# Changing a minibinder against a Citrobacter EAL domain protein

A phenylalanine stands out on a strand of the target, an EAL domain-containing protein from Citrobacter freundii. A proline and a tyrosine lie close by, with loops and helices completing the site.

Target sequence: MITTTRQLPILFSDASELLARFLTCAPVKTLNAAILQRQFQPVYQPIFNSQTGEIAGIEVLARWTHPQYGAIPPDIFIPLAEEHGLIASLTHQLIQQVIADLQSRLPLFPNGLYLNLNLSPENCLDPRFVVVY

Starting binder, 71 residues: MDEYLEVLRKNGINLSPEEQKVLFKFVEAEEKNALTAEELAIFVEIMKKYGGKKFKKTLKELFEVYKKRKQ

Predicted starting complex, target first:
Amino acid sequence: MITTTRQLPILFSDASELLARFLTCAPVKTLNAAILQRQFQPVYQPIFNSQTGEIAGIEVLARWTHPQYGAIPPDIFIPLAEEHGLIASLTHQLIQQVIADLQSRLPLFPNGLYLNLNLSPENCLDPRFVVVY
Amino acid sequence: MDEYLEVLRKNGINLSPEEQKVLFKFVEAEEKNALTAEELAIFVEIMKKYGGKKFKKTLKELFEVYKKRKQ
């Protein structure tokens, strides 16, 4: 593979540099403002019953795209939110969006489908919410 | 002939181009098997059309194709 040194488009910086700026420029204040401004979006991971192969649950994950810093990884912002007591606020904002997304689609899903929205750092890396019976 | 399409044909699964796009994107999303609400709906509709067992088998085979391409 040929690795070429390219000028990045003038409109954005290296992702590592943007993340470093986020971390050094009052990241907690930035995080709190982002919650108030609804900069977080839910994304959905299907969870399957291992015996039937049918969907049994949905795990809701948080994604953050900041207007200036771009995508900020959950591995960075979830622990920060937990350390500073912002998980409840973030969860409440996401629940509103999840309800809107799923309300019109409820008939598509089987009875007994579970929905898991737990934004602890443990949940971000721990698949324990995939257990289905 | 795309190897993904051969997996679908072998398993008796016939998908529209839009359905193929969602399914193959899910397979190729590696650690981020996460979908928008619209993508999730399409994904579940495919599963319901063909049944969970056939769908699961097909997904496993698609992931195996993807893994080989990544070597």
């Amino acid at each position: 593979m040929i690795t070429t040194t390219r000028q990045l488009p003038i409109l954005f910086s290296d992702a590592s540099e943007l993340l470093a700026r986020f971390l050094t420029c009052a990241p907690v204040k930035t995080l709190n403002a982002a919650i108030l401004q609804r900069q977080f979006q839910p994304v959905y991971q299907p969870i399957f019953n291992s015996q039937t192969g049918e969907i049994a649950g949905i795990e809701v994950l948080a994604r953050w795209t900041h207007p200036q810093y771009g995508a900020i990884p959950p591995d960075i912002f979830i622990p920060l939110a937990e350390e500073h007591g912002l998980i409840a606020s973030l969860t409440h904002q996401l629940i509103q969006q999840v309800i809107a997304d799923l309300q019109s689609r409820l008939p598509l899903f089987p009875n007994g489908l579970y929905l898991n929205l737990n934004l602890s750092p443990e949940n971000c890396l721990d698949p324990r919410f995939v257990v289905v019976y | 002939m795309d190897e993904y399409l051969e997996v679908l044909r072998k398993n008796g699964i016939n998908l529209s181009p839009e359905e193929q796009k969602v399914l193959f994107k899910f397979v190729e999303a590696e650690e981020k098997n996460a979908l928008t609400a619209e993508e999730l709906a399409i994904f579940v509709e495919i599963m319901k059309k063909y049944g969970g067992k056939k769908f699961k088998k097909t997904l496993k085979e698609l992931f195996e194709v993807y893994k080989k391409r990544k070597q």

All structures and outcomes here are computed, and no experiment has tested the predicted binding.

The binder's third helix initially lies across target Y44, P46, F48, L108 and F109. The preceding loop forms a backbone hydrogen bond with Y44, and the fourth helix meets the target loop around G53. Each round changes the template, meaning the best design so far, and is judged against it. Changes always refer to binder residues.

## Round 1: G52K

Binder G52, in the fourth helix, grazes target T52, G53 and E54. What happens when it becomes lysine?

Result: The predicted effect is negative, and the template stays. K52 finds no stable partner, the binder shifts, and hydrogen bonds to target T52 and L108 disappear. A long side chain probably fits poorly so close to the target loop.

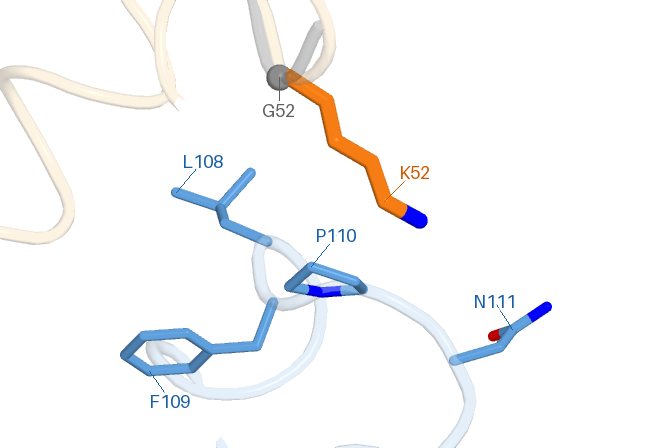
G52K, with the old binder laid onto the new pose near target L108, F109 and P110; old side chains are gray, new ones orange and target residues blue. These views use one predicted model apiece and draw its polar contacts as dashes; the discussion ignores those that don't recur across predictions.

## Round 2: L40R

Binder L40, in the third helix, rests on target Y44, P46, I58 and F109. How does arginine fare here?

Result: The predicted effect is strongly negative, with no reliable bound arrangement. Burying a charge among these hydrophobic residues is likely costly.

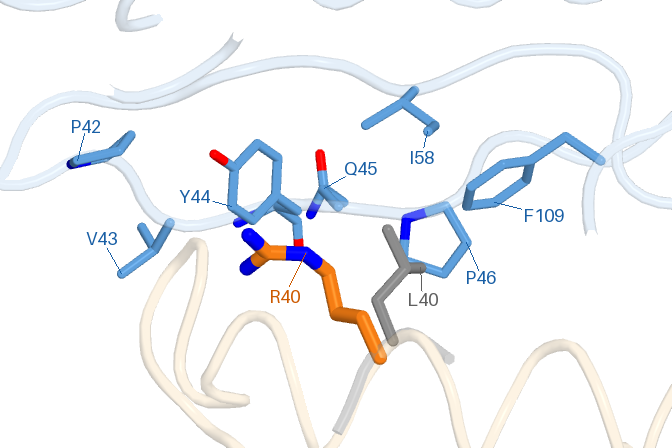
L40R laid onto the earlier pose, beside target Y44, P46, I58 and F109.

## Round 3: K32G/G52A

Binder loop residue K32 brushes target R63, while G52 skims the target loop. What do glycine and alanine do in their places?

Result: The predicted effect is positive, and both changes enter the template. A52 packs against target G53 and E54, and G32 lightly meets target Q45, although the backbone bond to target T52 is lost. Alanine may steady the helix, and removing lysine may ease repulsion from R63, but their contributions cannot be separated.

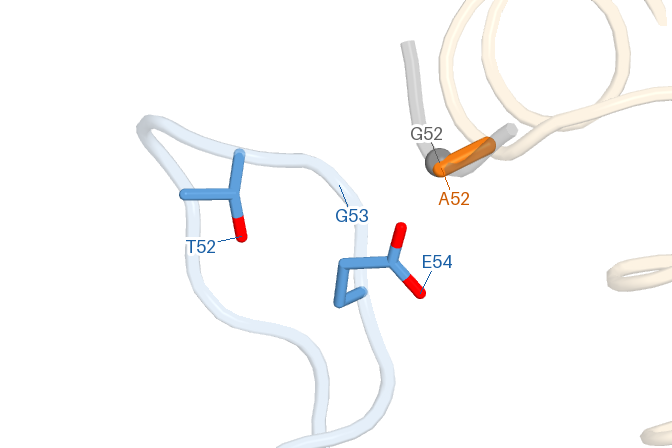
G52A beside target T52, G53 and E54.

## Round 4: V44A

Binder V44 leans on target L108. Does a smaller side chain matter?

Result: The predicted effect is neutral, so valine stays. A44 touches target F109 instead, and binder K48 loses its hydrogen bond to L108. Either small hydrophobic residue seems adequate.

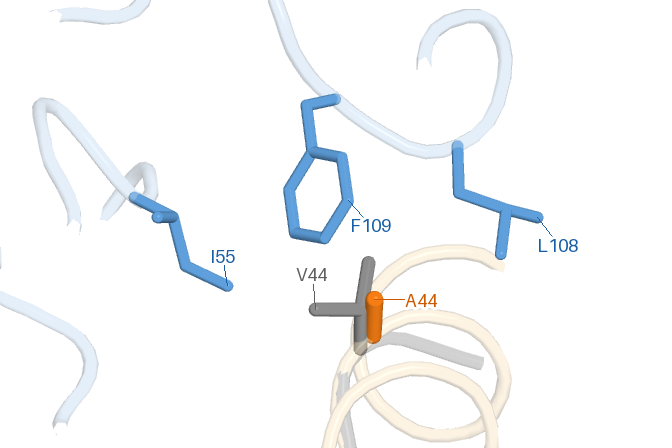
V44A beside target I55, L108 and F109.

## Round 5: E38Q/L40M

Binder E38 only just reaches target R105, and L40 sits among target Y44, P46, I58 and F109. What follows from glutamine and methionine?

Result: This pair has a negative predicted effect. Q38 remains marginal, while M40 keeps P46 and I58 but trades the aromatic residues for target I55 and L106. Poorer aromatic packing or the lost charge near R105 could be responsible.

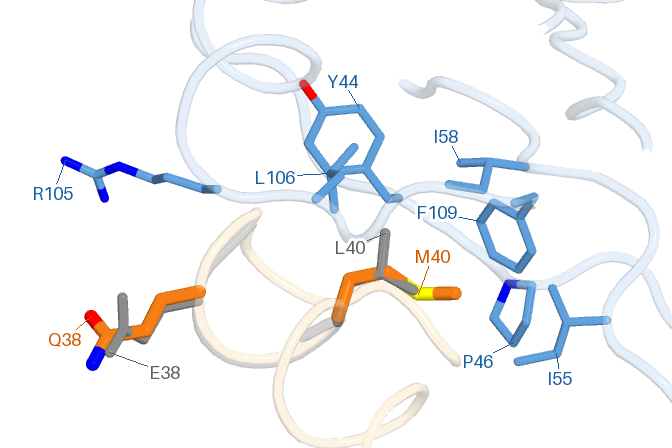
L40M and E38Q with target Y44, P46, I55, I58, R105, L106 and F109.

## Round 6: A34Q/K48E

Binder A34 packs against target V43, and binder K48 hydrogen-bonds to the backbone of target L108. How do glutamine and glutamate compare?

Result: No dependable pose emerges, and the predicted effect is strongly negative. Glutamine may crowd V43, and glutamate cannot donate lysine's hydrogen bond. Either could explain the loss.

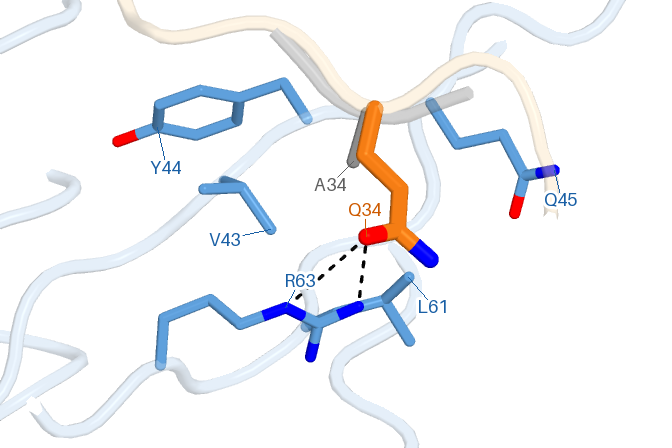
A34Q near target V43, Y44, Q45 and R63.

## Round 7: A41M/K48P

Binder A41 lightly touches target R105 and L108, and K48 bonds to the L108 backbone. What if they become methionine and proline?

Result: The predicted effect is strongly negative, leaving the binder's placement uncertain. Proline tends to disrupt helices, and methionine may lack room, but this round cannot tell those causes apart.

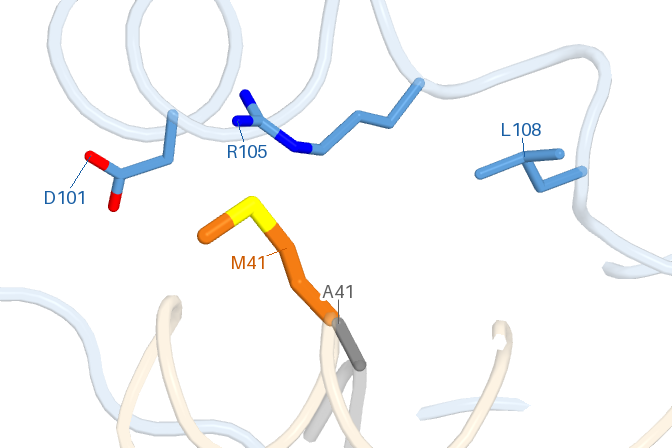
A41M near target D101, R105 and L108.

## Round 8: L35A/E45Q/K48M

Binder L35 pairs its backbone with target Y44, while binder E45 and K48 both engage target L108. What comes of changing all three?

Result: Together they have a strongly negative predicted effect. Yet A35 keeps the backbone bond, binder Q45 hydrogen-bonds to L108, and M48 reaches target P110. These contacts do not explain the drop, though losing leucine's bulk or lysine's charge might.

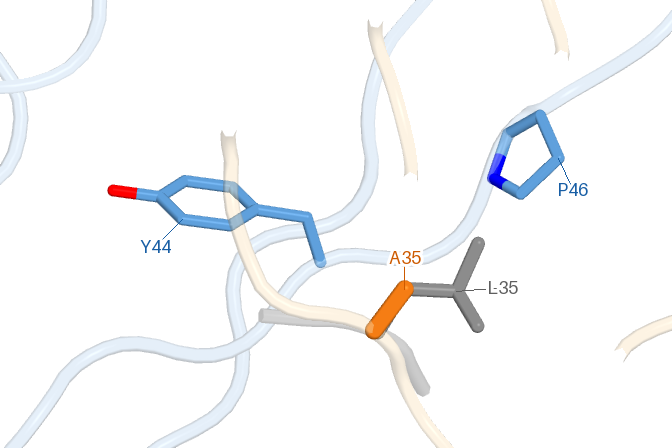
L35A beside target Y44 and P46.

## Round 9: L35F

Binder L35 holds target Y44 through its backbone. What difference does an aromatic side chain make?

Result: Leucine stays, as the predicted effect is neutral. F35 keeps the bond and packs on target P46, while binder F26 loses its hold on that proline. One contact apparently substitutes for another.

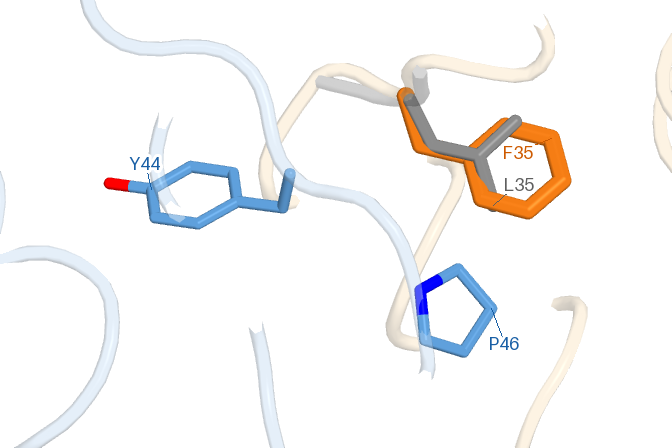
L35F beside target Y44 and P46.

## Round 10: E38P/E45N/M47E

In the binder's third helix, E38 grazes target R105, E45 packs against L108, and M47 covers F48 and I55. How do proline, asparagine and glutamate fare?

Result: The predicted effect is negative. P38 stays peripheral, N45 hardly reaches L108, and E47 keeps I55 but loses F48. Thinner packing, charge on a hydrophobic surface or a strained helix could each contribute.

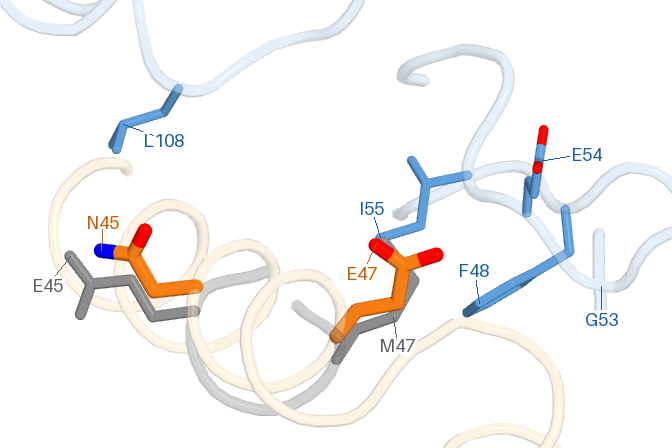
M47E and E45N with target F48, I55 and L108.

## Round 11: E45D

Binder E45 lies against target L108. What happens with the same charge on a shorter side chain?

Result: The change has a negative predicted effect. D45 only brushes L108, as asparagine did, and binder M47 loses contact with target F48. Reach probably matters here, and aspartate is also less suited to helices.

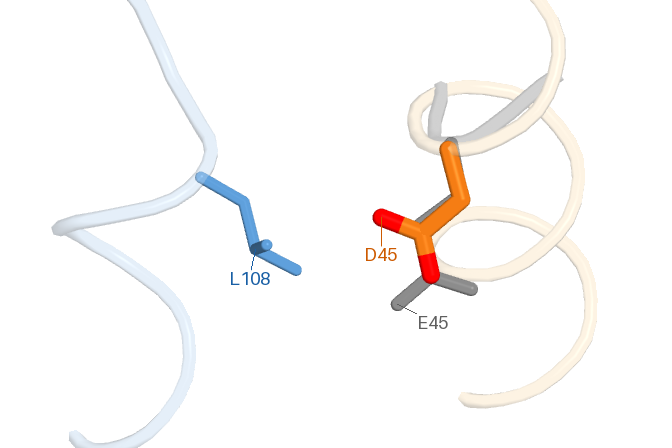
E45D beside target L108.

## Round 12: F26Y/K56Y/F63N

Binder F26 rests on target P46, K56 hydrogen-bonds to the backbone of target S50, and F63 has no lasting target contact. What do two tyrosines and an asparagine bring?

Result: The predicted effect is positive, and all three are carried forward. Y26 keeps P46, N63 remains off the interface, and Y56 packs against target F48, S50 and G53. Binder L59 also meets F48, while M47 leaves it. The new aromatic packing is a plausible cause, though no change is tested alone.

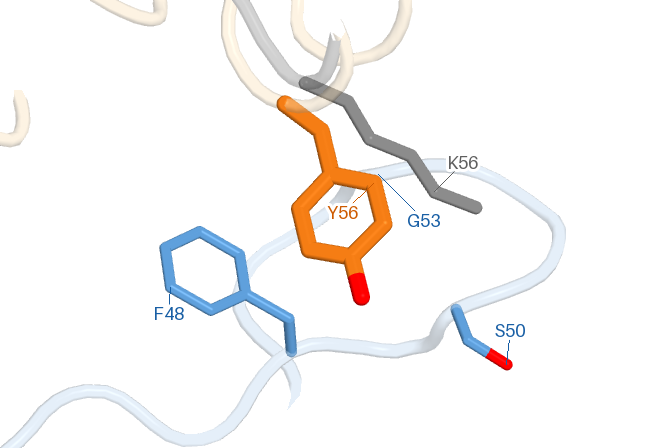
K56Y with target F48, S50 and G53.

## Round 13: Y56V

Binder Y56 spans target F48, S50 and G53. How does valine compare?

Result: The predicted effect is strongly negative, and the binder has no convincing pose. Valine is probably too short for a surface that both lysine and tyrosine reach, and its branching suits helices less well.

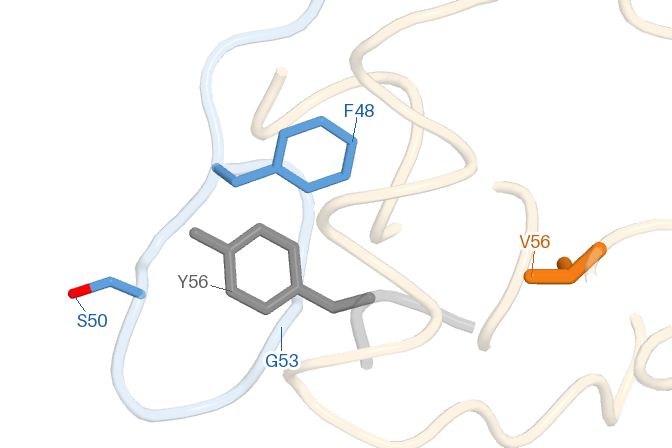
Y56V laid onto the earlier pose, near target F48, S50 and G53.

## Round 14: G32I/N33Y/L40M

Binder G32 grazes target Q45, N33 skims target Y44 through P46, and L40 occupies its hydrophobic patch. What follows from isoleucine, tyrosine and methionine?

Result: The combination's predicted effect is negative. I32 brushes target R63, and Y33 gains a backbone bond to target Q45 and contacts with P127 and R128. M40 again lets go of target Y44 and F109. That recurring loss casts suspicion on methionine, although it is never tested alone.

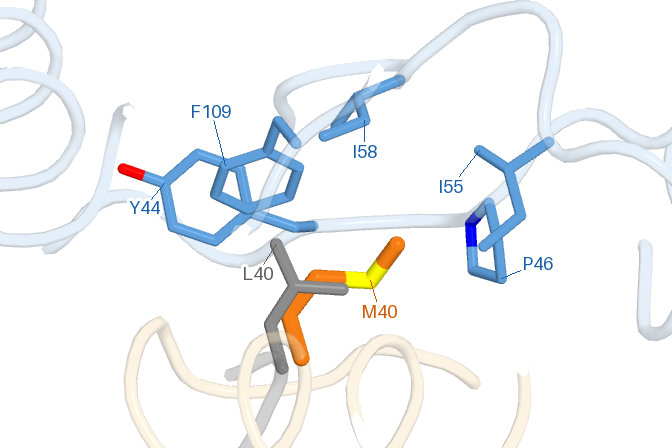
L40M with target Y44, P46, I55, I58 and F109.

## Round 15: L40H

Binder L40 contacts target Y44, P46, I58 and F109. What does a histidine ring do among them?

Result: The predicted effect is strongly negative, with no trustworthy placement. Like arginine, histidine likely brings polar nitrogens into a patch with few partners for them.

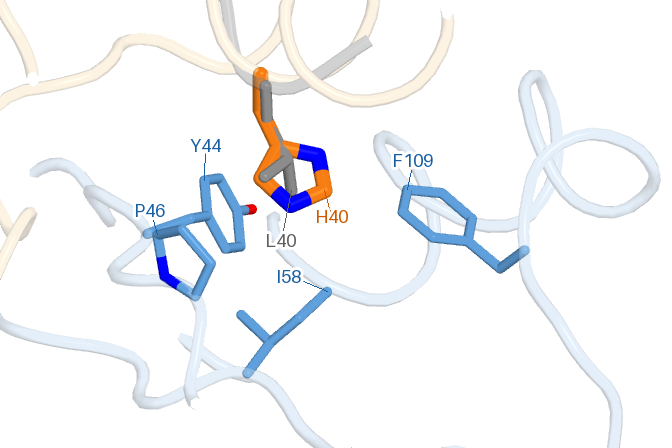
L40H laid onto the earlier pose, beside target Y44, P46, I58 and F109.

## Round 16: A41Y

Binder A41 makes slight contact with target R105 and L108. What happens with tyrosine?

Result: This single change has a strongly negative predicted effect and yields no reliable pose. The gap is probably too narrow for a large residue, which also fits the round containing A41M.

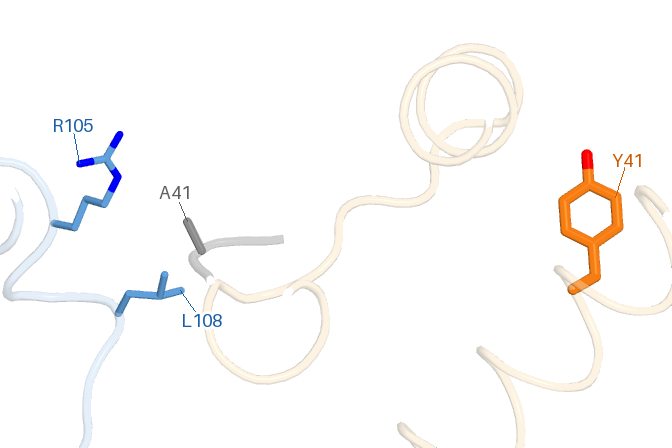
A41Y laid onto the earlier pose, near target R105 and L108.

## Round 17: A37W

Binder A37 packs against target Y44 and D101. How does tryptophan fare?

Result: The predicted effect is neutral, and alanine stays. W37 adds packing on target L102 and R105, and hydrogen-bonds to S104 and the D101 backbone. There seems to be room, but the extra contacts bring no clear predicted gain.

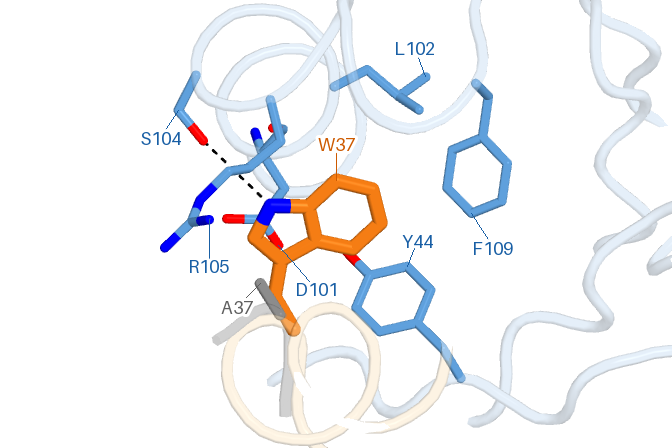
A37W with target Y44, D101, L102, S104 and R105.

## Round 18: A34S/L35Y/F43D

Binder A34 touches target V43, L35 bonds to target Y44, and F43 covers target P46 and F48. What if they become serine, tyrosine and aspartate?

Result: The predicted effect is strongly negative, and the pose is unresolved. Placing a charge against P46 and F48 is the likeliest cause, though the loop changes may share the blame.

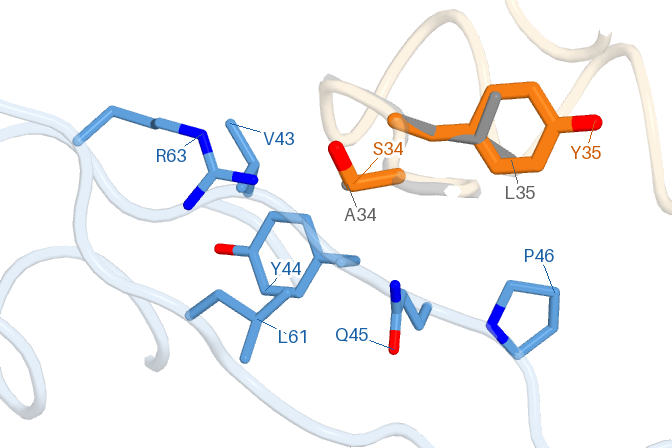
A34S and L35Y near target V43, Y44, Q45 and P46.

## Round 19: E31D

Binder loop residue E31 only just reaches target R63. What does the shorter aspartate do?

Result: The predicted effect is positive, and D31 enters the template. It packs against R63 and forms a salt bridge, while the backbone of binder G32 hydrogen-bonds to target Q45. Binder L40 loses target P46 and I58 but keeps Y44 and F109. The shorter acid may position its charge better and let the loop settle.

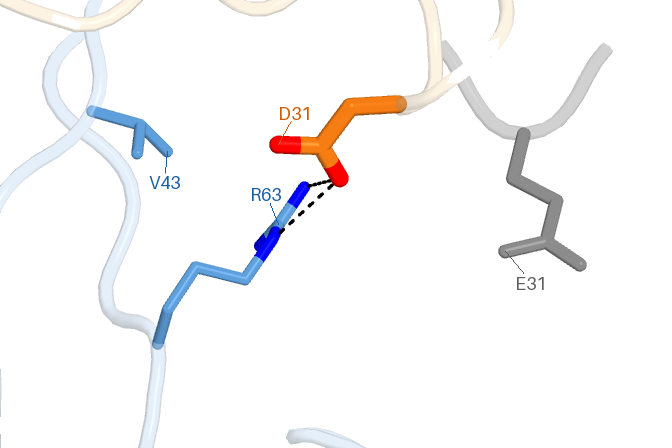
E31D, with the old binder laid onto the new pose, near target V43 and R63.

## The final design

The best design overall carries F26Y/E31D/K32G/G52A/K56Y/F63N. Its modelled interface is confident, and its predicted improvement over the start is large.

Final sequence: MDEYLEVLRKNGINLSPEEQKVLFKYVEAEDGNALTAEELAIFVEIMKKYGAKKFYKTLKELNEVYKKRKQ

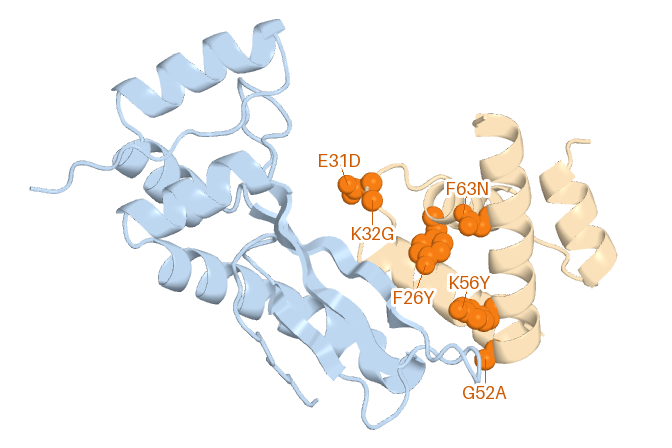
The final complex, with the target pale blue, the binder pale orange and side chains that differ from the start as orange spheres.

## What this target wants

The predictions favor a hydrophobic center, with binder L40 against target Y44 and F109, and binder F43 over target P46, F48 and I55. Binder Y26 and M47 flank it, and a long side chain at binder 56, tyrosine in the best design, reaches target F48 and the adjoining loop.

At the edges, they favor aspartate at binder 31 for target R63, a loop whose backbone bonds to target Y44 and Q45, and glutamate's reach at binder 45 for target L108. Binder K48 seems worth keeping, although it is only ever replaced alongside other changes. Small residues suit binder 41 and 52, while 35, 37 and 44 each tolerate a change in size.

The predictions disfavor charged or polar residues at binder 40, bulk at 41, aspartate at 45, lysine at 52 and valine at 56. Added contacts alone do not assure better predicted binding.